Biochemist: Which surface does the binder cover? The target is a cyclase/dehydrase from Chthoniobacter, possibly a single domain of it, and the design is an 88-residue minibinder.

Target: MNLDSQYSFKSVGASIVVSARVEEVYTHWVHVEEFPHFMGAVREIRNMEDNRFYWRVERHGKEYESELQIVLRIPNRRMAWRTISGAESSGVVGFDPLAGDKTRVSFKMKYVPGAGWEDAEELLKRVTARLENFKTYVESISALKSEARK

Starting design: DYLLLIIIVYLQSHLEKVLGRGSKEMKKAKKKFKKLEEKGDPEAVKKLLRKIMKEHLSEEEVDEIFKDAEARAQDMIDMMNEDDDDDQ

In silico complex, binder last:
Amino acid sequence: MNLDSQYSFKSVGASIVVSARVEEVYTHWVHVEEFPHFMGAVREIRNMEDNRFYWRVERHGKEYESELQIVLRIPNRRMAWRTISGAESSGVVGFDPLAGDKTRVSFKMKYVPGAGWEDAEELLKRVTARLENFKTYVESISALKSEARK
Amino acid sequence: DYLLLIIIVYLQSHLEKVLGRGSKEMKKAKKKFKKLEEKGDPEAVKKLLRKIMKEHLSEEEVDEIFKDAEARAQDMIDMMNEDDDDDQ
Repeated sequence: MNLDSQYSFKSVGASIVVSARVEEVYTHWVHVEEFPHFMGAVREIRNMEDNRFYWRVERHGKEYESELQIVLRIPNRRMAWRTISGAESSGVVGFDPLAGDKTRVSFKMKYVPGAGWEDAEELLKRVTARLENFKTYVESISALKSEARK
Repeated sequence: DYLLLIIIVYLQSHLEKVLGRGSKEMKKAKKKFKKLEEKGDPEAVKKLLRKIMKEHLSEEEVDEIFKDAEARAQDMIDMMNEDDDDDQ
């Protein structure tokens, strides 16, 4: 393990506003069985012990497996995660309530550049797309709930 | 407060690599960590982690593991508190 390599980490961050209360938004994000609805190309995800999650994704006809761990949960406010195997990365998702029953979702990630990682611009596009998909997913559920009350 | 909890997660992961995931020794250690965590004593968990690691590693190796865990945990805390216009 090399402590000096931490200075070579790069960061990516993006945020989005979701038209739903923070409790609802947080609940959808942390319920990992919902990831395939907004994390594109997820073929399988399942819980493991010690707050670890296995997932398998398909990209360009190839499958990739990884294991990640939830390092900290602050209900309705923060969730921190790291990858356990594969290319090193870690991140935090923030949930901040806004007026009008809206929530700002912030995604921040640190990763080690090089060695098959996308460049920073492509990674930012991917993160942004995932946040947009999440927004659409949560807001579609909220719209269905409102219509069902008719 | 959250810093210490994150440090413990990284340290437990390191101990798991040292002892082996699913080993009897790791399972016994996890039970002890759980009891201390339920008592609200995360400093005691950190102390126990150090004690167990010193049974298997040199003092220098343990110090490096703790320094790394502390640095990684601080990075995560910094990400939690960071606004998007300041990377320092």

Structural biologist: It covers a face of beta strands, where nonpolar target residues such as V71, L72 and V92 lie among charged ones such as R52, R82 and K110. Binder helices 1 and 4 make most of the contacts. All structures and outcomes here are computed, not measured.

Biochemist: What does M79->D do, in helix 4?

Structural biologist: Predicted affinity decreases. Methionine rests against target G91, V92, K108 and K110. Aspartate forms salt bridges with both lysines but lets go of G91 and V92, which suggests that charge pairing cannot replace the nonpolar contact. Methionine stays.

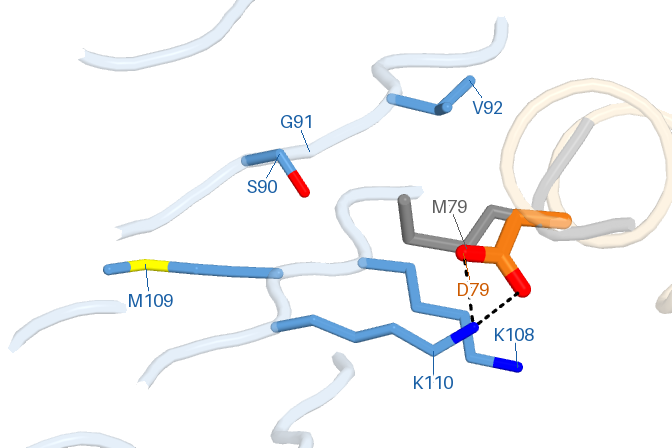
M79->D near target G91, V92, K108 and K110, with the old side chain gray, the new one orange and target residues blue. In every panel, a dashed line is a polar contact in that particular model; the discussion ignores those that don't recur across predictions.

Biochemist: And D83->M, a turn further along?

Structural biologist: This mutant outperforms the start in silico and becomes the working design. Aspartate only grazes target K108, whereas methionine settles against R78, V92, V93, G94, S106, F107 and K108. Glycine has no side chain, so target G94 probably leaves a hollow that a flexible, nonpolar group can fill. Binder D84 and D86 also gain salt bridges to target R78 and K108, respectively.

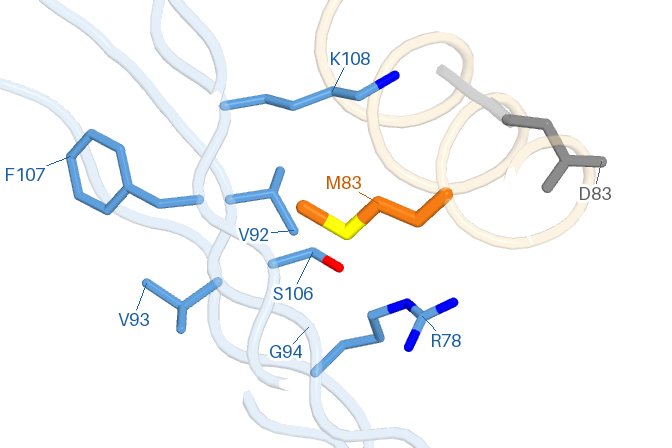
D83->M, with the old binder laid onto the new pose, near target R78, V92, G94 and K108.

Biochemist: What about D86->E?

Structural biologist: Predicted affinity is essentially unchanged, and the edit is not kept. Either acid pairs with target K108 from helix 4, so the extra length seems to matter little.

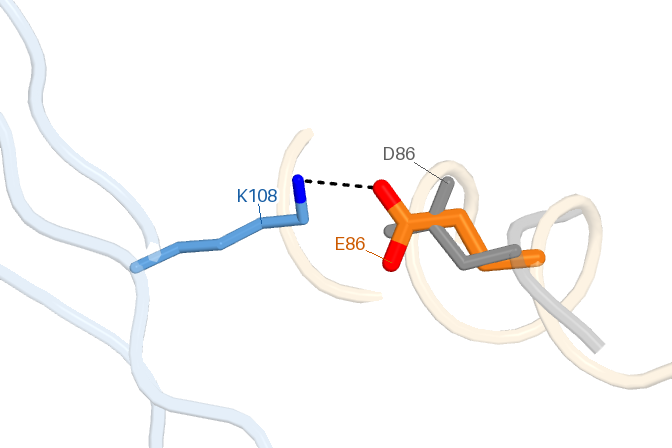
D86->E beside target K108.

Biochemist: Suppose it comes in a group, R72->M + D86->E + D87->S?

Structural biologist: That set is predicted to be advantageous, and all three helix 4 edits enter the working design. Position 72 trades a salt bridge with target E88 for packing against R82, whose side chain has a nonpolar stem. Binder E86 still pairs with target K108, while position 87 gives up its bridge to target R104. Since D86->E alone is neutral, the gain probably involves the other edits, though their shares are unknown.

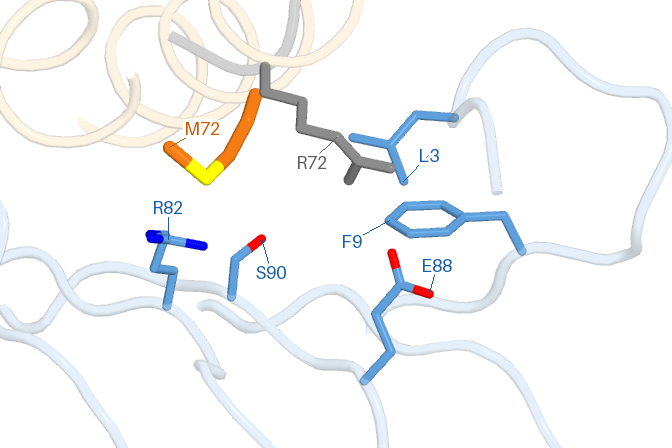
R72->M near target R82, E88 and S90.

Biochemist: How does H14->A fare in helix 1?

Structural biologist: It is predicted to be tolerated, with no gain, so histidine remains. Neither side chain makes lasting contact with the target.

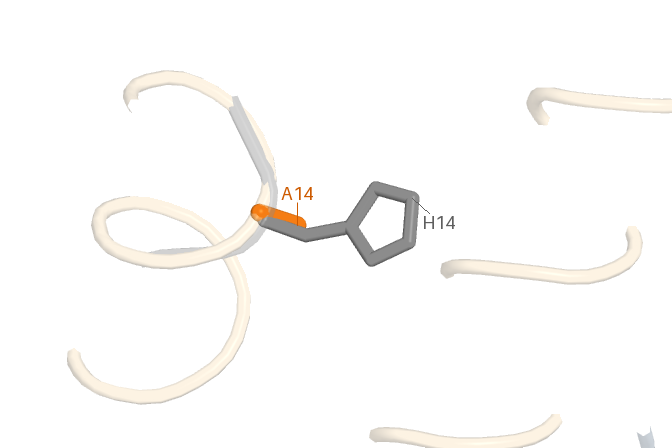
H14->A, with no target residue close enough to draw.

Biochemist: And R21->E + M76->W + E86->Q + S87->H?

Structural biologist: Predicted affinity decreases sharply. Tryptophan reaches further across the strands, to target W81, R82, S90 and G91, and histidine hydrogen-bonds to target S15 and S106. But the salt bridges from binder positions 75 and 86 disappear, binder M72 leaves target R82, and the new loop glutamate sits near the like charge of target E49. The bulky ring may displace its neighbours, but no edit is tested separately.

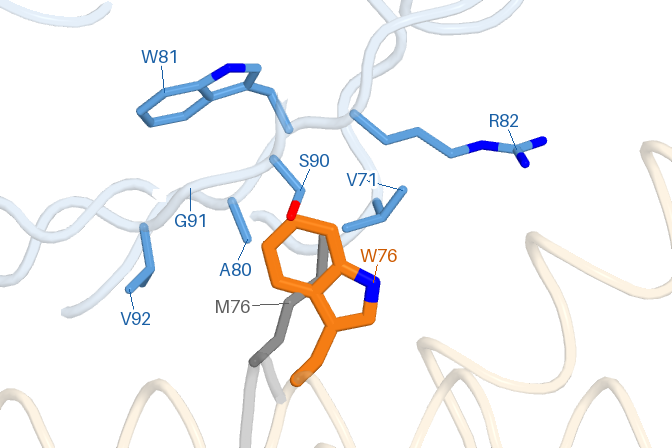
M76->W near target V71, A80, W81 and R82.

Biochemist: What happens with V9->P + Q12->F + S13->A + M76->I?

Structural biologist: Predicted affinity increases, making this the working design. In helix 1, proline keeps valine's contact with target V71 and adds a backbone hydrogen bond to Q69. Phenylalanine only brushes target D50, and alanine loses serine's hydrogen bond to target R52. Isoleucine retains target A80 and V92 while releasing V71. The new backbone bond or a more compact fit at 76 could help, but the credit belongs to the set.

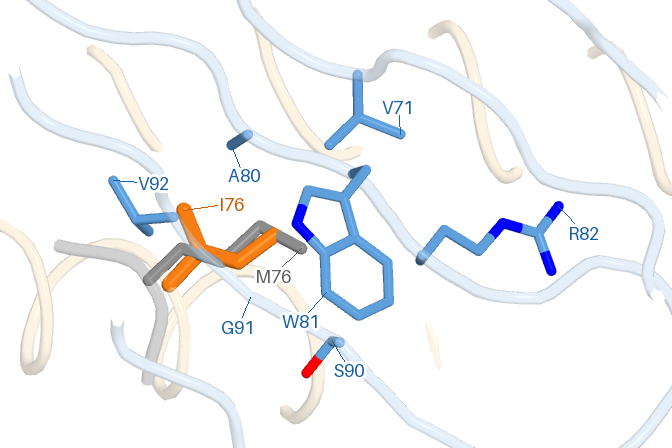
M76->I near target V71, A80 and V92.

Biochemist: What about proline in helix 4, I76->P?

Structural biologist: It is predicted to be severely damaging. Isoleucine's packing against target A80 and V92 fades to glancing contact, and binder P9 and Y10 lose their hold on target Q69, V71 and R82. Proline lacks a backbone amide hydrogen, so it may distort this helix and shift the whole interface.

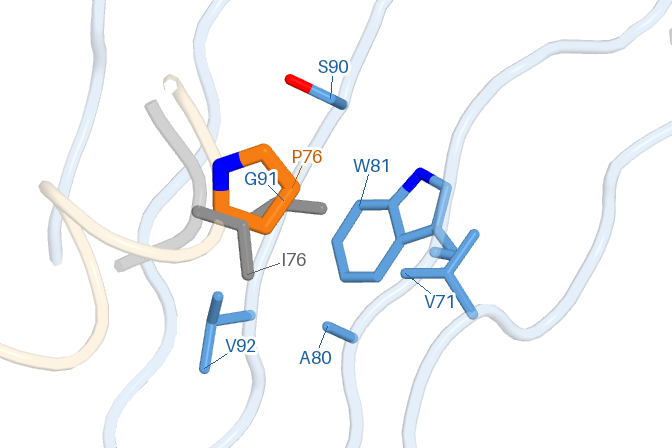
I76->P near target V71, A80, S90 and V92.

Biochemist: And I76->D + M83->V + E86->K?

Structural biologist: This mutant underperforms badly in silico. It cannot be placed reliably on the target, so its contacts are unknown. Plausibly, it suffers from putting a charge by target A80 and V92, shortening the side chain at 83, and setting lysine opposite target K108.

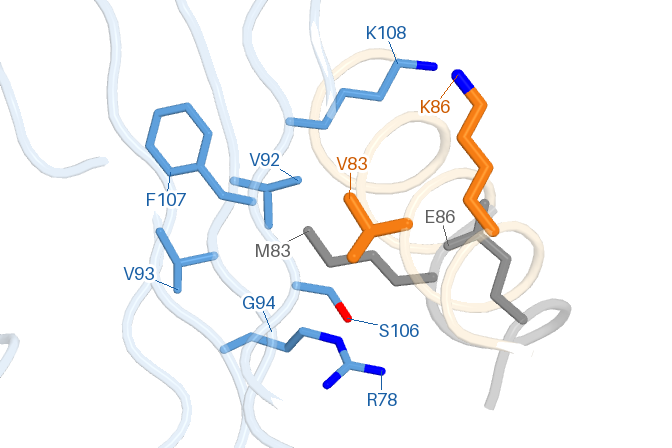
M83->V + E86->K with target R78, V92, G94 and K108.

Biochemist: How about L5->Y + A13->L + D75->T + I76->K?

Structural biologist: There is a large decrease in predicted affinity. Lysine keeps isoleucine's partners and adds polar links to target D4, W81 and S90. Leucine gains packing against target R52, Q69 and I84, while position 5 stays marginal. However, threonine forfeits the salt bridge to target K110, and binder Y2 leaves target L72. Partly burying lysine's charge may be costly, but the contacts alone do not explain so large a drop.

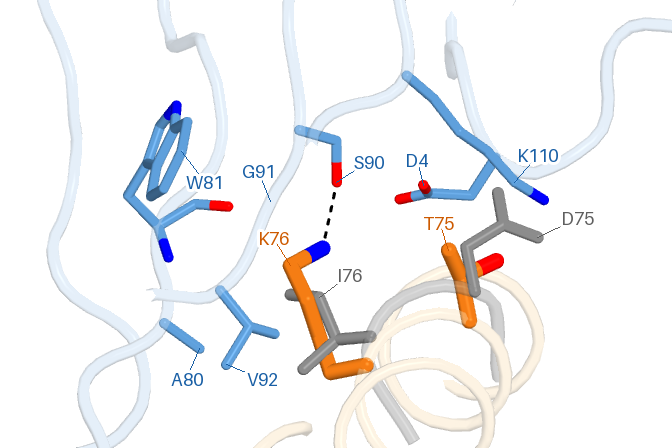
I76->K + D75->T near target D4, A80, V92 and K110.

Biochemist: What does Y2->V + I76->Y + D84->W give?

Structural biologist: It underperforms the working design by a wide margin in silico. Valine keeps target L72 but loses I74, and tryptophan abandons the salt bridge to target R78 without finding another partner. Tyrosine at 76 reaches target V71, W81 and S90 but leaves V92. As in the mutant with tryptophan there, binder M72 loses target R82, hinting that large rings crowd this spot.

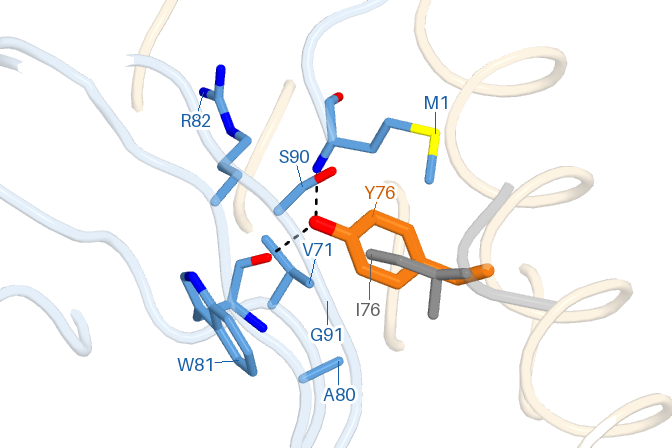
I76->Y near target V71, A80, W81 and S90.

Biochemist: And M83->W alone?

Structural biologist: Predicted affinity decreases steeply. Tryptophan touches the same target residues as methionine, yet binder Y2 and E82 lose packing against target L72 and K108, respectively. I infer that a rigid ring fits this hollow less well than a slender chain, even with the same partners.

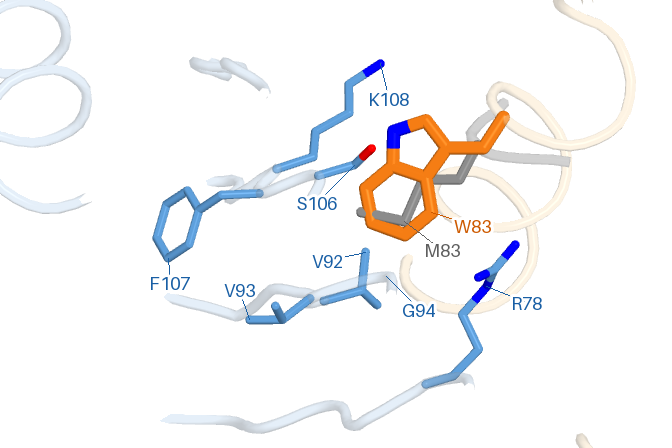
M83->W near target R78, V92, G94 and K108.

Biochemist: Back in helix 1, what about P9->L + Y10->D + A13->D?

Structural biologist: The combination is predicted to be highly damaging. Both aspartates form salt bridges with target R82, and the one at 13 also pairs with target R52, which binder E16 loses. Leucine keeps target V71 but lacks the backbone bond to Q69. The clustered acids may compete for partners and pay heavily for shedding water.

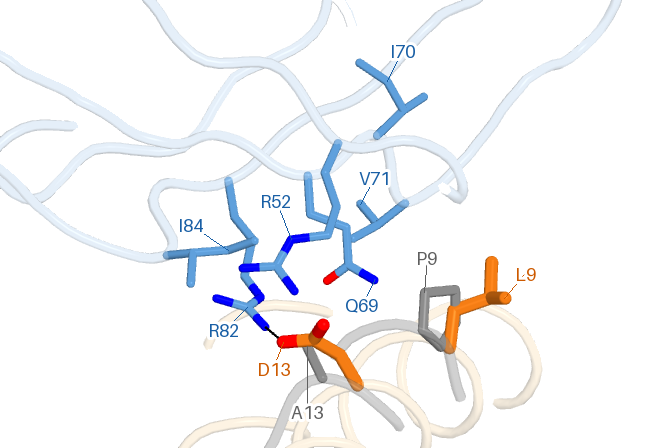
P9->L + A13->D near target R52, Q69, V71 and R82.

Biochemist: And Y2->R + K30->M + D75->Y + S87->T?

Structural biologist: That mutant underperforms in silico. Arginine loses tyrosine's packing against target L72 and I74. Methionine in helix 2 removes salt bridges to target E49 and D50, and tyrosine at 75 touches target K110 without pairing charges. Threonine meets target D96 without the hydrogen bond serine makes in the working design. Any of these losses could contribute.

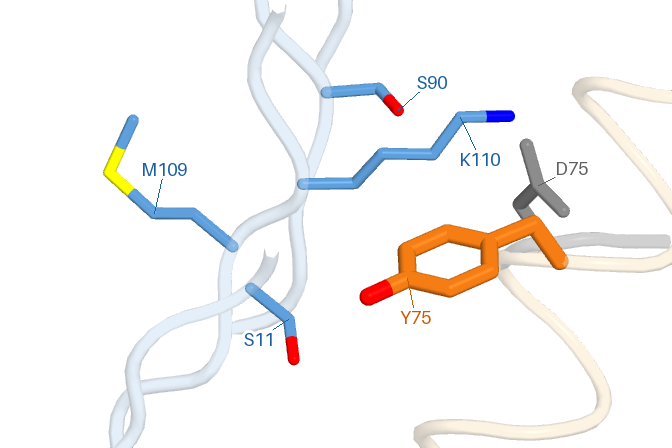
D75->Y near target S90, M109 and K110.

Biochemist: What does L19->I do?

Structural biologist: Predicted affinity holds about level, and leucine is retained. This helix 1 position has no stable target partner with either isomer.

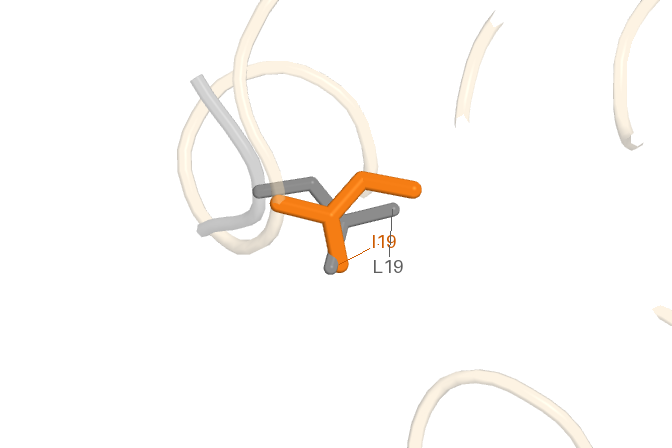
L19->I, with no target residue near enough to show.

Biochemist: How does D68->E + I76->L + M83->D + S87->E compare?

Structural biologist: It greatly underperforms in silico. Aspartate at 83 gives up methionine's broad packing, and glutamate at 87 loses the hydrogen bond to target D96. Leucine still covers target A80 and V92, and position 68 stays unengaged. Reversing the earlier single edit at 83 is the likeliest cause, so this says little against leucine.

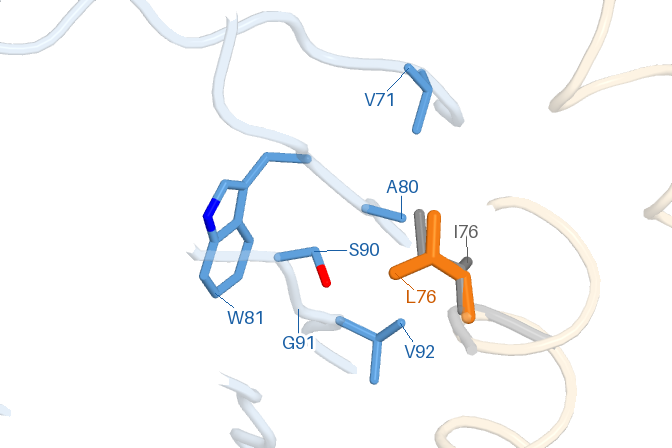
I76->L near target A80, S90, G91 and V92.

Biochemist: What about Y10->N?

Structural biologist: Predicted affinity decreases. Asparagine stays against target R82 and even adds a hydrogen bond. Tyrosine's broad ring probably offers the arginine a better surface than a small amide can.

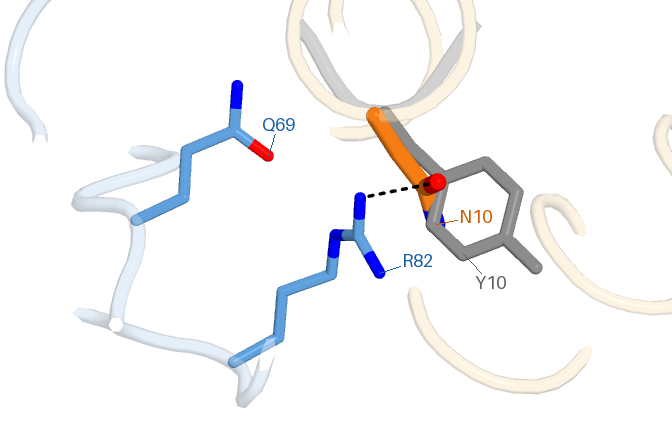
Y10->N near target Q69 and R82.

Biochemist: And P9->I + R21->F + I76->V + M80->K?

Structural biologist: These edits are predicted to be damaging together. Isoleucine preserves the backbone bond to target Q69, so that bond does not require proline, and phenylalanine removes a like charge near target R52. But valine only skims target A80 and V92, while lysine keeps target R78 and loses L72 and V92. Thinner nonpolar packing under helix 4 may be responsible.

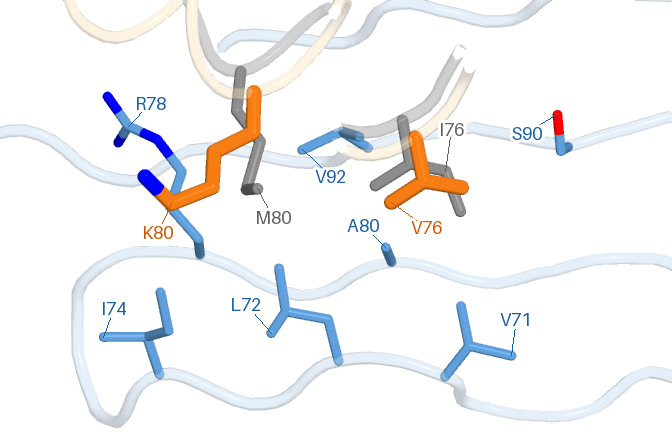
I76->V + M80->K near target L72, R78, A80 and V92.

Biochemist: Which design comes out best overall?

Structural biologist: The working design carrying V9->P + Q12->F + S13->A + R72->M + M76->I + D83->M + D86->E + D87->S. It far outperforms the start in silico, and its interface is predicted with confidence.

Final design: DYLLLIIIPYLFAHLEKVLGRGSKEMKKAKKKFKKLEEKGDPEAVKKLLRKIMKEHLSEEEVDEIFKDAEAMAQDIIDMMNEMDDESQ

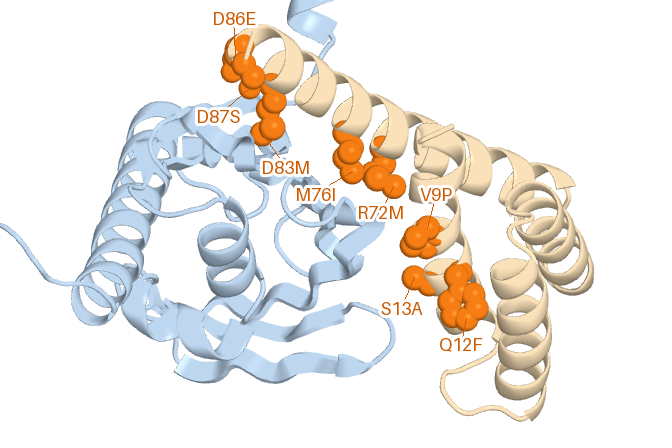
The whole final complex, with the target pale blue, the binder pale orange and side chains that differ from the start as orange spheres.

Biochemist: So what does this target want from a binder?

Structural biologist: The predictions favor medium-sized nonpolar side chains along helix 4. The clearest cases are methionine at 83, over target V92 to G94, and at 79, over target G91 and V92. Binder M72, I76 and M80 fit the pattern, though their support comes mostly from grouped edits. In helix 1, the predictions favor tyrosine at 10 against target R82, with binder Y2, I6 and P9 covering the patch of target V71, L72 and I74.

Around that core, the favored design pairs acids at 75, 82, 84 and 86 with the basic target residues R78, K108 and K110. Binder E16 meets target R52, and binder K30 meets target E49 and D50. The predictions argue against aspartate at 79 or 83, tryptophan at 83 and proline at 76, and less certainly against charges or large rings at 76. New polar contacts are not expected to repay the loss of well-fitted nonpolar packing.